A nanobody against a bacterial carrier domain-containing protein

A charged, mostly helical surface is an awkward thing to bind. Its acidic and basic side chains are already well served by water, and a partner has to make up for whatever solvation it takes away. That was the problem at this site on a bacterial carrier domain-containing protein. All the structures and outcomes described here were computed, by predicting each complex and assessing its interface, and none was measured.

The target sequence: MTKPEVIEVIKKNIVDNLDDIELDEIDASKSMKDYGANSLDIIEVVSCSMRDLDIKIPRSELADIGDIDGLADKFLEHVEE

The starting nanobody: ELQLVESGGGLVQAGGSLTVSCAASGRKIFVFATGWSRQAPGKERELVAVILLLGKTEYADTVKGRFTISRDNAKNTLYLQMNSLKPEDTAMYYCAASRGPGRPITYWGQGTQVTVSG

Co-folded model of the target and the binder:
């Protein structure tokens, strides 16, 4: 999986879990909070994304990653070939 | 929004082979759990094949060993290769997608008819 593909998975889960946001509105250089996500929304987006990518990441490694690009980088480190 | 359009259905003799296709548009197909369902007249819809985001495949026992699901991410297209076809394979074949593993199917195509004559 490439980083753009991981970003597409995260964007899908953002659109699925947040109200009133379209896929083409999401800029990976911004955070989920910039789109109105609360802590529960973020947990759900991250959880759905890890399930889709078949990865498990310890909570300590998911410390506040300020933007979607940073989250994608973390996921990509854990995705198996 | 994700749209699915099936094609490639037709009439085929028993023992023959046929490939049906599902062209996806609006969204990248690879971010969904996708598959094929079929419905014969007077019967309930049956899920026959699934391909998950990372490419893992699963099949119904009734088609295992005869059908092969595949996905071409560059063409945004899902395929079902059907070999050793039997008259009981006659059905409307639907492309289907869910938002992820374990989630309900929310996207359906309009279907393509496969008819196997014996």
């Amino acid at each position: 999986m490439t980083k753009p593909e991981v970003i597409e998975v995260i964007k899908k889960n953002i659109v699925d879990n947040l109200d009133d946001i379209e896929l083409d509105e999401i800029d990976a250089s911004k955070s989920m909070k910039d789109y109105g996500a609360n802590s529960l929304d973020i947990i759900e987006v991250v959880s759905c994304s890890m399930r889709d990518l078949d990865i498990k990441i310890p909570r300590s490694e998911l410390a506040d990653i300020g933007d979607i690009d940073g989250l994608a980088d973390k996921f990509l480190e854990h995705v198996e070939e | 929004e994700l749209q699915l359009v099936e094609s490639g259905g037709g009439l085929v003799q028993a023992g023959g082979s046929l490939t049906v296709s599902c062209a996806a548009s609006g969204r990248k197909i690879f971010v969904f759990a996708t598959g094929w369902s079929r419905q014969a007249p007077g019967k309930e819809r049956e899920l026959v094949a699934v391909i998950l985001l990372l490419g893992k495949t699963e099949y119904a026992d009734t088609v295992k060993g005869r059908f092969t699901i595949s996905r071409d991410n560059a063409k945004n297209t899902l395929y079902l290769q059907m070999n050793s076809l039997k008259p009981e394979d006659t059905a409307m074949y639907y492309c289907a997608a869910s938002r992820g593993p374990g989630r309900p199917i929310t996207y359906w195509g309009q279907g393509t008819q496969v008819t196997v004559s014996g």

Numbering runs sequentially along each chain, with no antibody scheme applied. Each round was built on the best design so far, called the reference, and compared with it. The starting nanobody could not be placed reliably on the target, so its residues had no assignable contacts.

Round 1 combined Val31His in the binder's CDR1 with Arg103Phe in CDR3. The pair was predicted to impair binding, and the pose remained uncertain. One mutation made a small hydrophobic residue larger and more polar, while the other removed a positive charge, and their effects could not be separated.

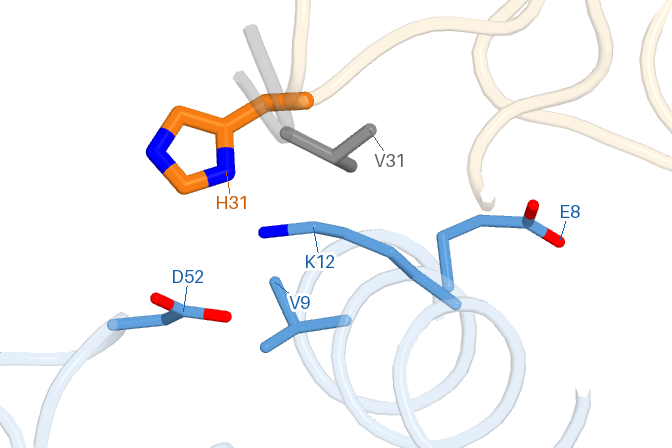
Val31His, with the old side chain in gray, the new one in orange, and target Glu8, Val9, Lys12 and Asp52 in blue. In every panel, a dashed line is a polar contact in that particular model; the discussion ignores those that don't recur across predictions.

Round 2 moved a side-chain branch in CDR2 with Leu53Ile and added a small hydroxyl group to CDR3 with Gly100Ser. Predicted binding was essentially unchanged. There was still no dependable pose to interpret, and neither mutation was kept.

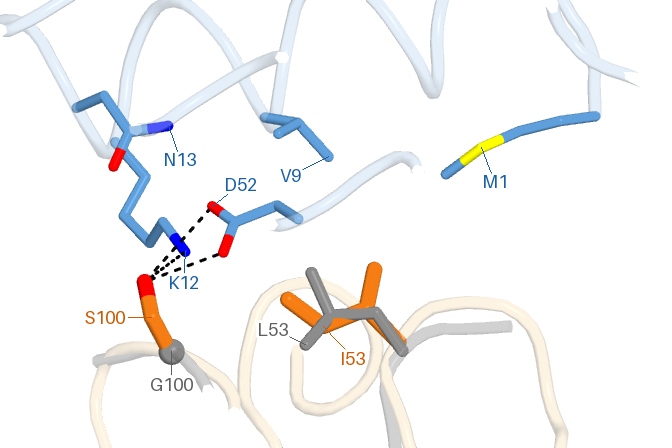
The binder's Leu53Ile and Gly100Ser, with target Met1, Val9, Lys12, Asn13 and Asp52.

In round 3, Gly100Arg alone put a long, charged side chain where there had been none. This was predicted to leave binding about the same, so glycine stayed. Contacts could be assigned this time: Arg100 formed salt bridges with target Asp16 and Asp52 and a hydrogen bond to Asn13. It also lay close to target Lys12 and Arg51, whose like charges may have cancelled the benefit.

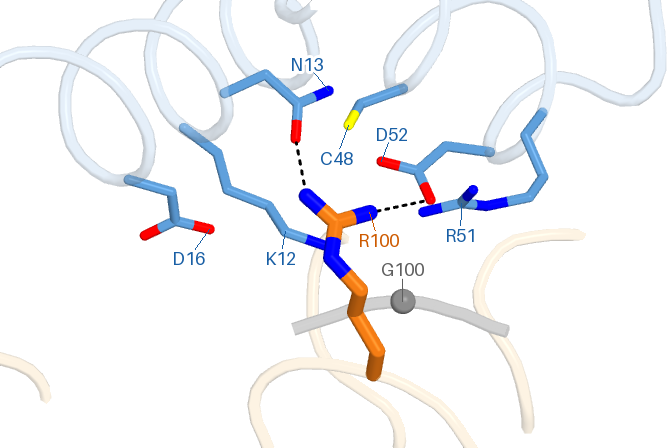
Gly100Arg among target Lys12, Asn13, Asp16, Arg51 and Asp52.

Round 4 reversed a charge in CDR1 with Arg27Glu and added an aromatic ring to CDR3 with Gly100Phe. Together they were predicted to impair binding. The variant had no trustworthy placement, so contacts offered no explanation.

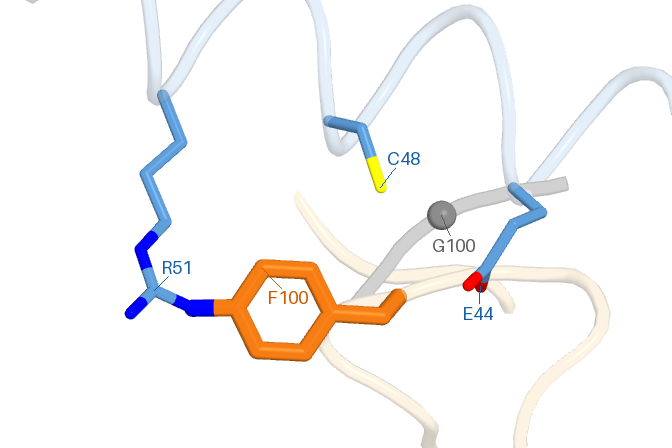
Gly100Phe with target Glu44, Cys48 and Arg51, the old binder superimposed on the new pose.

Two neighbours in CDR1 changed in round 5, through Phe30Arg and Val31Gln. The prediction was for impaired binding, again with an unsettled pose. Both mutations exchanged hydrophobic surface for polar groups, which cost more to bury, and that may have been the difficulty.

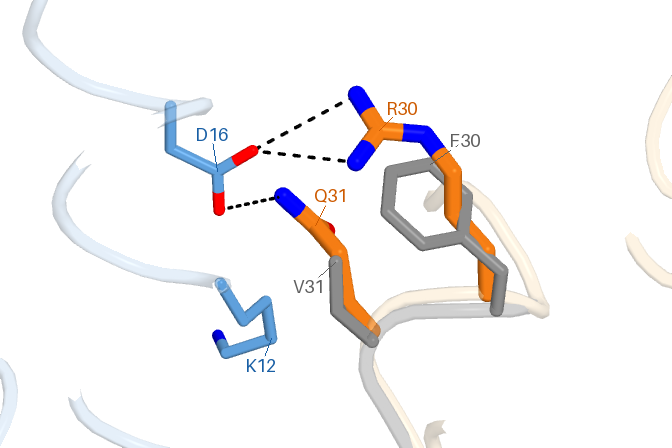
Phe30Arg and Val31Gln with target Lys12 and Asp16, the old binder overlaid on the new pose.

Round 6 introduced two aromatic residues, Leu54Phe in CDR2 and Pro101Trp in CDR3. These too were predicted to impair binding. The extra bulk brought no reliable pose, and the starting design remained the reference.

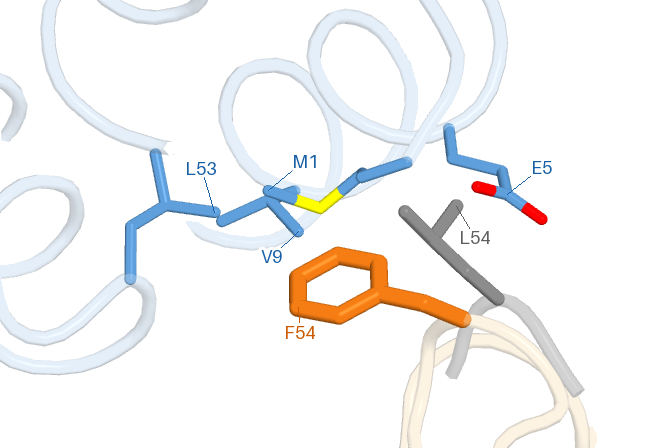
Leu54Phe with target Met1, Glu5, Val9 and Leu53, the old binder aligned to the new pose.

Round 7 added a single hydroxyl to CDR1 with Phe32Tyr. The mutation was predicted to improve binding, and this design became the reference. The complex now had an interpretable pose, although Tyr32 only grazed target Lys12. A ring with a polar edge may suit these charged surroundings better than phenylalanine, but so slight a contact did not by itself explain the gain.

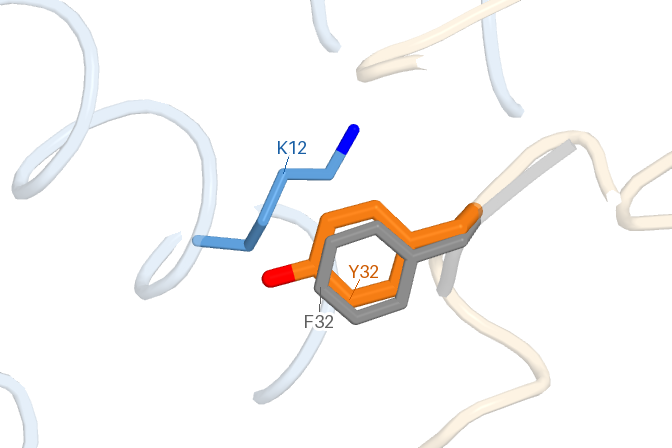
Phe32Tyr beside target Lys12.

Round 8 paired Leu53Val with Arg99Lys. The binder's Leu53 had rested against target Asp52. Arg99 had made a backbone hydrogen bond to target Lys12 and lain along Asp16, forming a salt bridge with it. The combination was predicted to improve binding, and both mutations were carried forward. Val53 still met Asp52, and Lys99 kept the hydrogen bond and the packing but lost the salt bridge. The binder's Pro101 also lost contact with Asp52. The compact valine may have fitted more easily, but the contacts did not account for the improvement, and neither mutation could be credited alone.

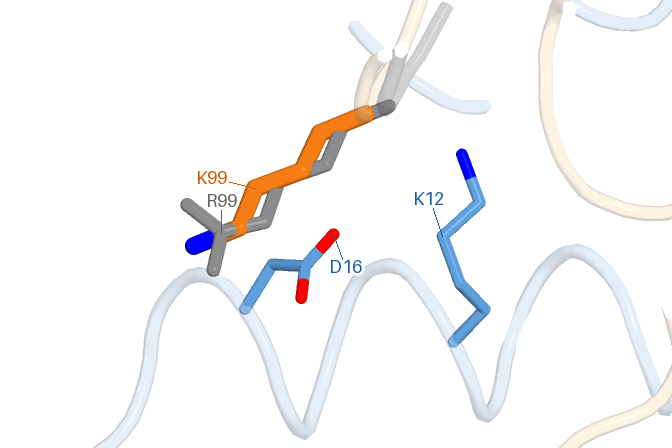
Arg99Lys with target Lys12 and Asp16.

In round 9, Tyr32Trp enlarged a ring that by now sat against target Lys12. It was predicted to impair binding severely, and the nanobody could no longer be placed with confidence. A lysine's methylene groups can lie well against an aromatic face, but the fused rings of tryptophan were probably too large for the space.

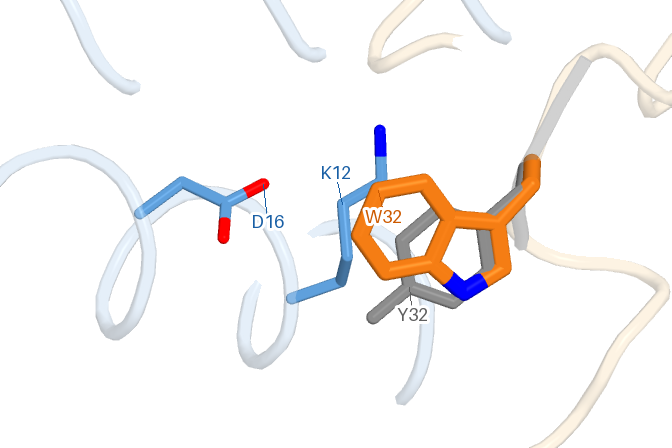
Tyr32Trp with target Lys12 and Asp16.

Round 10 tried Val53His, at the binder residue that touched target Asp52. Here too a large impairment of binding was predicted, along with the loss of a reliable pose. Histidine can hydrogen-bond to a carboxylate, yet this position seemed to prefer a compact aliphatic group to a broad polar ring.

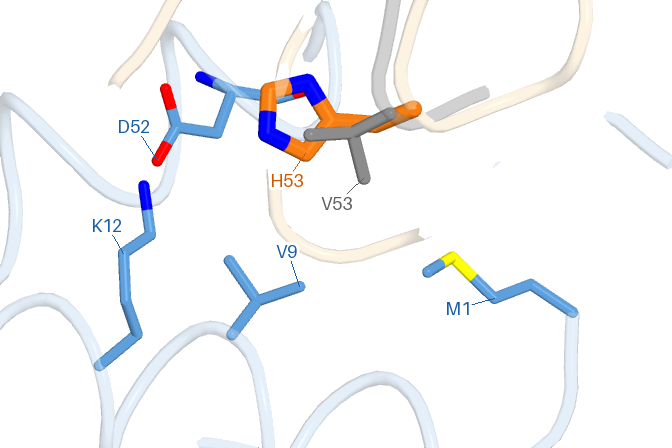
Val53His with target Met1, Val9, Lys12 and Asp52.

Round 11 brought together Lys28Arg and Val53Ile, where the lysine had leaned on target Glu8 and the valine on Asp52. The two were predicted to impair binding. Both contacts survived, and Arg28 even added a salt bridge to Glu8, while the binder's Pro101 shifted from target Arg51 to Asp52. The extra carbon of isoleucine might have nudged CDR3, though this round alone could not assign the loss.

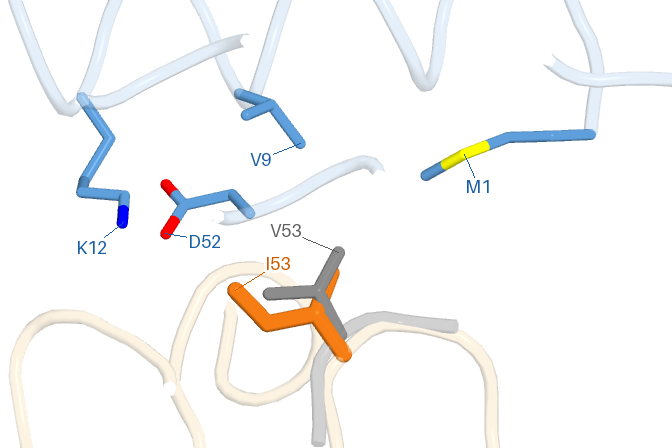
Val53Ile with target Met1, Val9, Lys12 and Asp52.

In round 12, Tyr32Ala removed the ring lying against target Lys12, and Val53Met lengthened the side chain next to target Asp52. This was predicted to impair binding greatly, and the pose became uncertain. Lost packing at position 32, crowding at position 53, or both could have been responsible.

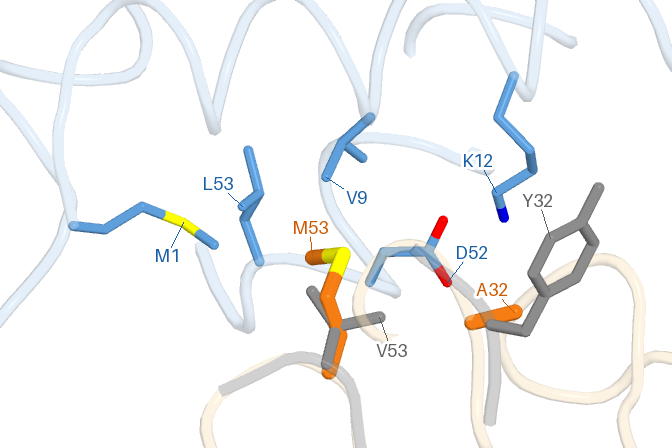
Val53Met and Tyr32Ala with target Met1, Val9, Lys12, Asp52 and Leu53, the variant superimposed on the earlier design's pose.

Round 13 took Lys28Arg on its own, at the contact with target Glu8. No appreciable change in binding was predicted, and lysine was retained. Arg28 merely brushed Glu8, so the salt bridge of round 11 was not a consistent feature. With arginine neutral by itself, Val53Ile became the likelier cause of that round's impairment.

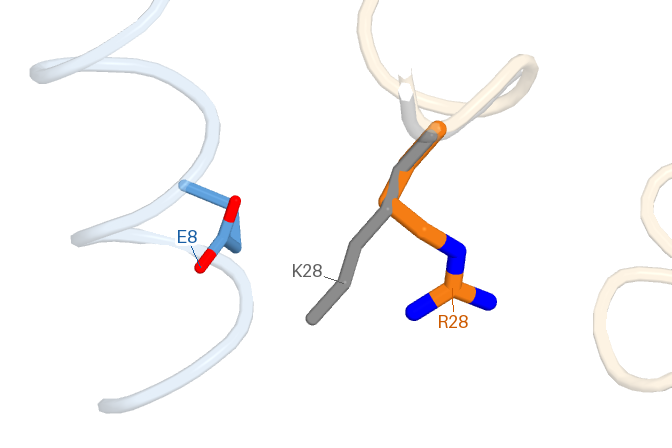
Lys28Arg beside target Glu8.

Round 14 made the mutation Leu54Arg in CDR2, where the leucine had packed against the target's Met1 and Leu53. It was predicted to improve binding and entered the reference. Arg54 kept both contacts, reached target Val79, and hydrogen-bonded to the backbones of target Leu53 and Val79. Elsewhere, the binder's Pro101 regained target Asp52, and Phe30 lost touch with target Met1. Arginine probably suited the spot because its aliphatic stem could stand in for leucine while its guanidinium group reached backbone carbonyls.

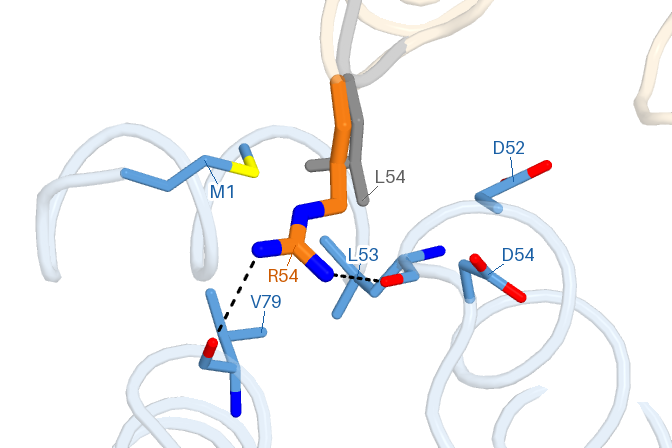
Leu54Arg with target Met1, Asp52, Leu53, Asp54 and Val79.

Round 15 combined Tyr32His, at the contact with target Lys12, and Pro101Gln, where proline had lain against target Arg51 and Asp52. Binding was predicted to stay much as it was, and the reference stood. His32 still packed against Lys12, suggesting that another single polar ring could serve. Gln101 kept proline's contacts, hydrogen-bonded to the backbone of Arg51 and used its own backbone to bond to Asp52. The binder's Phe30 recovered target Met1, while Lys99 lost target Asp16. Gains and losses may simply have balanced.

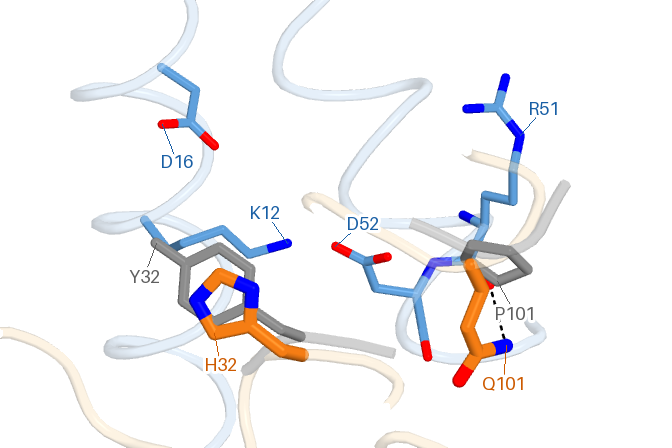
Pro101Gln and Tyr32His with target Lys12, Asp16, Arg51 and Asp52.

Round 16 changed CDR3 through Arg103Lys and Tyr107Leu. Arg103 had only skimmed target Cys48 and Arg51, and Tyr107 had no persistent target contact. The mutations were predicted to impair binding. Lys103 sat near the like charge of Arg51, Leu107 found no steady partner, and the binder's Pro101 slipped off target Asp52. Repulsion from lysine's more concentrated charge was a plausible cause, but losing the tyrosine could also have altered the loop's support.

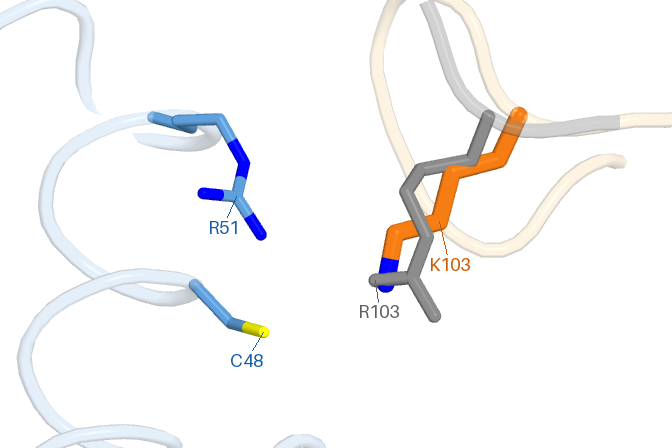
Arg103Lys with target Cys48 and Arg51.

Round 17 added one proline and removed another, with Ala33Pro in CDR1 and Pro101Ala in CDR3. Ala33 had made no stable contact, whereas Pro101 had touched target Arg51 and Asp52. An improvement in binding was predicted, and both mutations were kept. Ala101 packed against Arg51 and made a backbone hydrogen bond to Asp52. Pro33 had no steady contact either, and the binder's Lys99 came away from target Asp16.

Proline lacks an amide hydrogen, so replacing it at position 101 likely freed a donor for Asp52. Gln101 had made the same kind of bond with no net gain, however, so the bond alone was not a sufficient explanation. Pro33 may have contributed by stiffening CDR1.

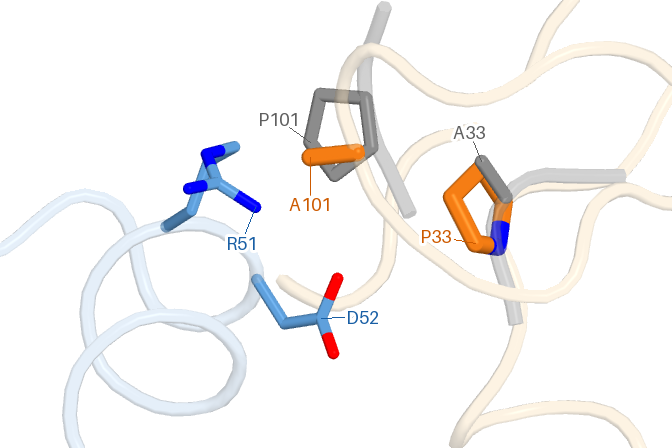
Pro101Ala and Ala33Pro with target Arg51 and Asp52.

Round 18 tested Lys28His, at the contact with target Glu8, together with Ala101Glu, at the contact with target Arg51 and Asp52. The predicted effect on binding was negligible, and neither was adopted. His28 and Glu101 reproduced their predecessors' contacts, including the backbone hydrogen bond, but the glutamate formed no salt bridge with Arg51. The binder's Arg54 lost both its packing and its hydrogen bond with target Val79. Both mutated positions appeared fairly tolerant, although opposing effects could not be excluded.

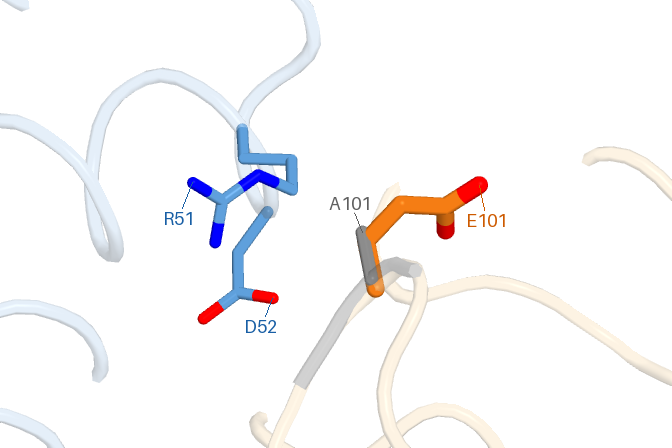
Ala101Glu with target Arg51 and Asp52.

The best design overall was that of round 17. Its mutations, Phe32Tyr, Ala33Pro, Leu53Val, Leu54Arg, Arg99Lys and Pro101Ala, were together predicted to improve binding greatly over the start, and its interface was modelled with confidence.

The final sequence: ELQLVESGGGLVQAGGSLTVSCAASGRKIFVYPTGWSRQAPGKERELVAVILVRGKTEYADTVKGRFTISRDNAKNTLYLQMNSLKPEDTAMYYCAASKGAGRPITYWGQGTQVTVSG

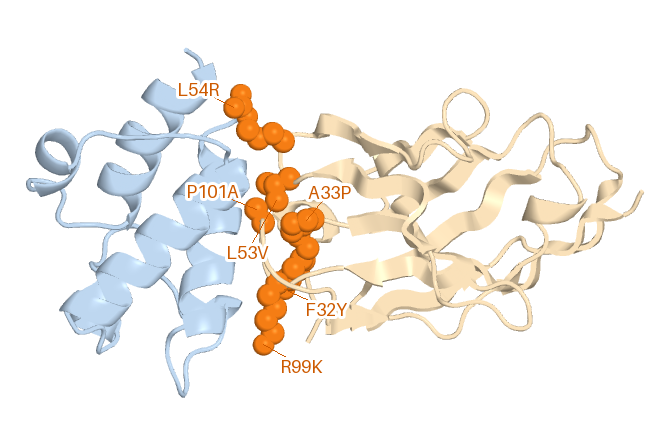
The whole final complex, with the target in pale blue, the binder in pale orange, and side chains that differ from the start as orange spheres.

The predictions favored a binder that laid CDR1 along the target's N-terminal helix. Lys28 met target Glu8, Phe30 covered Glu5 and Glu8, and Val31 packed against Glu8, Val9 and Lys12, with a backbone hydrogen bond to Lys12. Arg27 reached target Leu23. Hydrophobic residues looked the safer choice at binder positions 30 and 31, though polar replacements were tried only in paired mutations. Position 32 was best served by a single ring with some polarity lying against Lys12, with tyrosine the best supported.

In CDR2, the predictions favored a compact valine at position 53 against target Asp52, and an arginine at position 54 that could both pack and hydrogen-bond at the target's Leu53 and Val79. In CDR3, the backbones of Lys99 and Ala101 bonded to target Lys12 and Asp52 respectively, and Arg103 formed a salt bridge with target Asp16 in the final model. Alanine at position 101 was favored in company with proline at position 33.

The clearest things to avoid were tryptophan at binder position 32, histidine at position 53, and the pairing of Ala32 with Met53. New salt bridges were a poor guide, and positive charge placed near target Arg51 brought no predicted benefit. For all the charge on this surface, the models favored well-sized side chains and hydrogen bonds involving the backbone.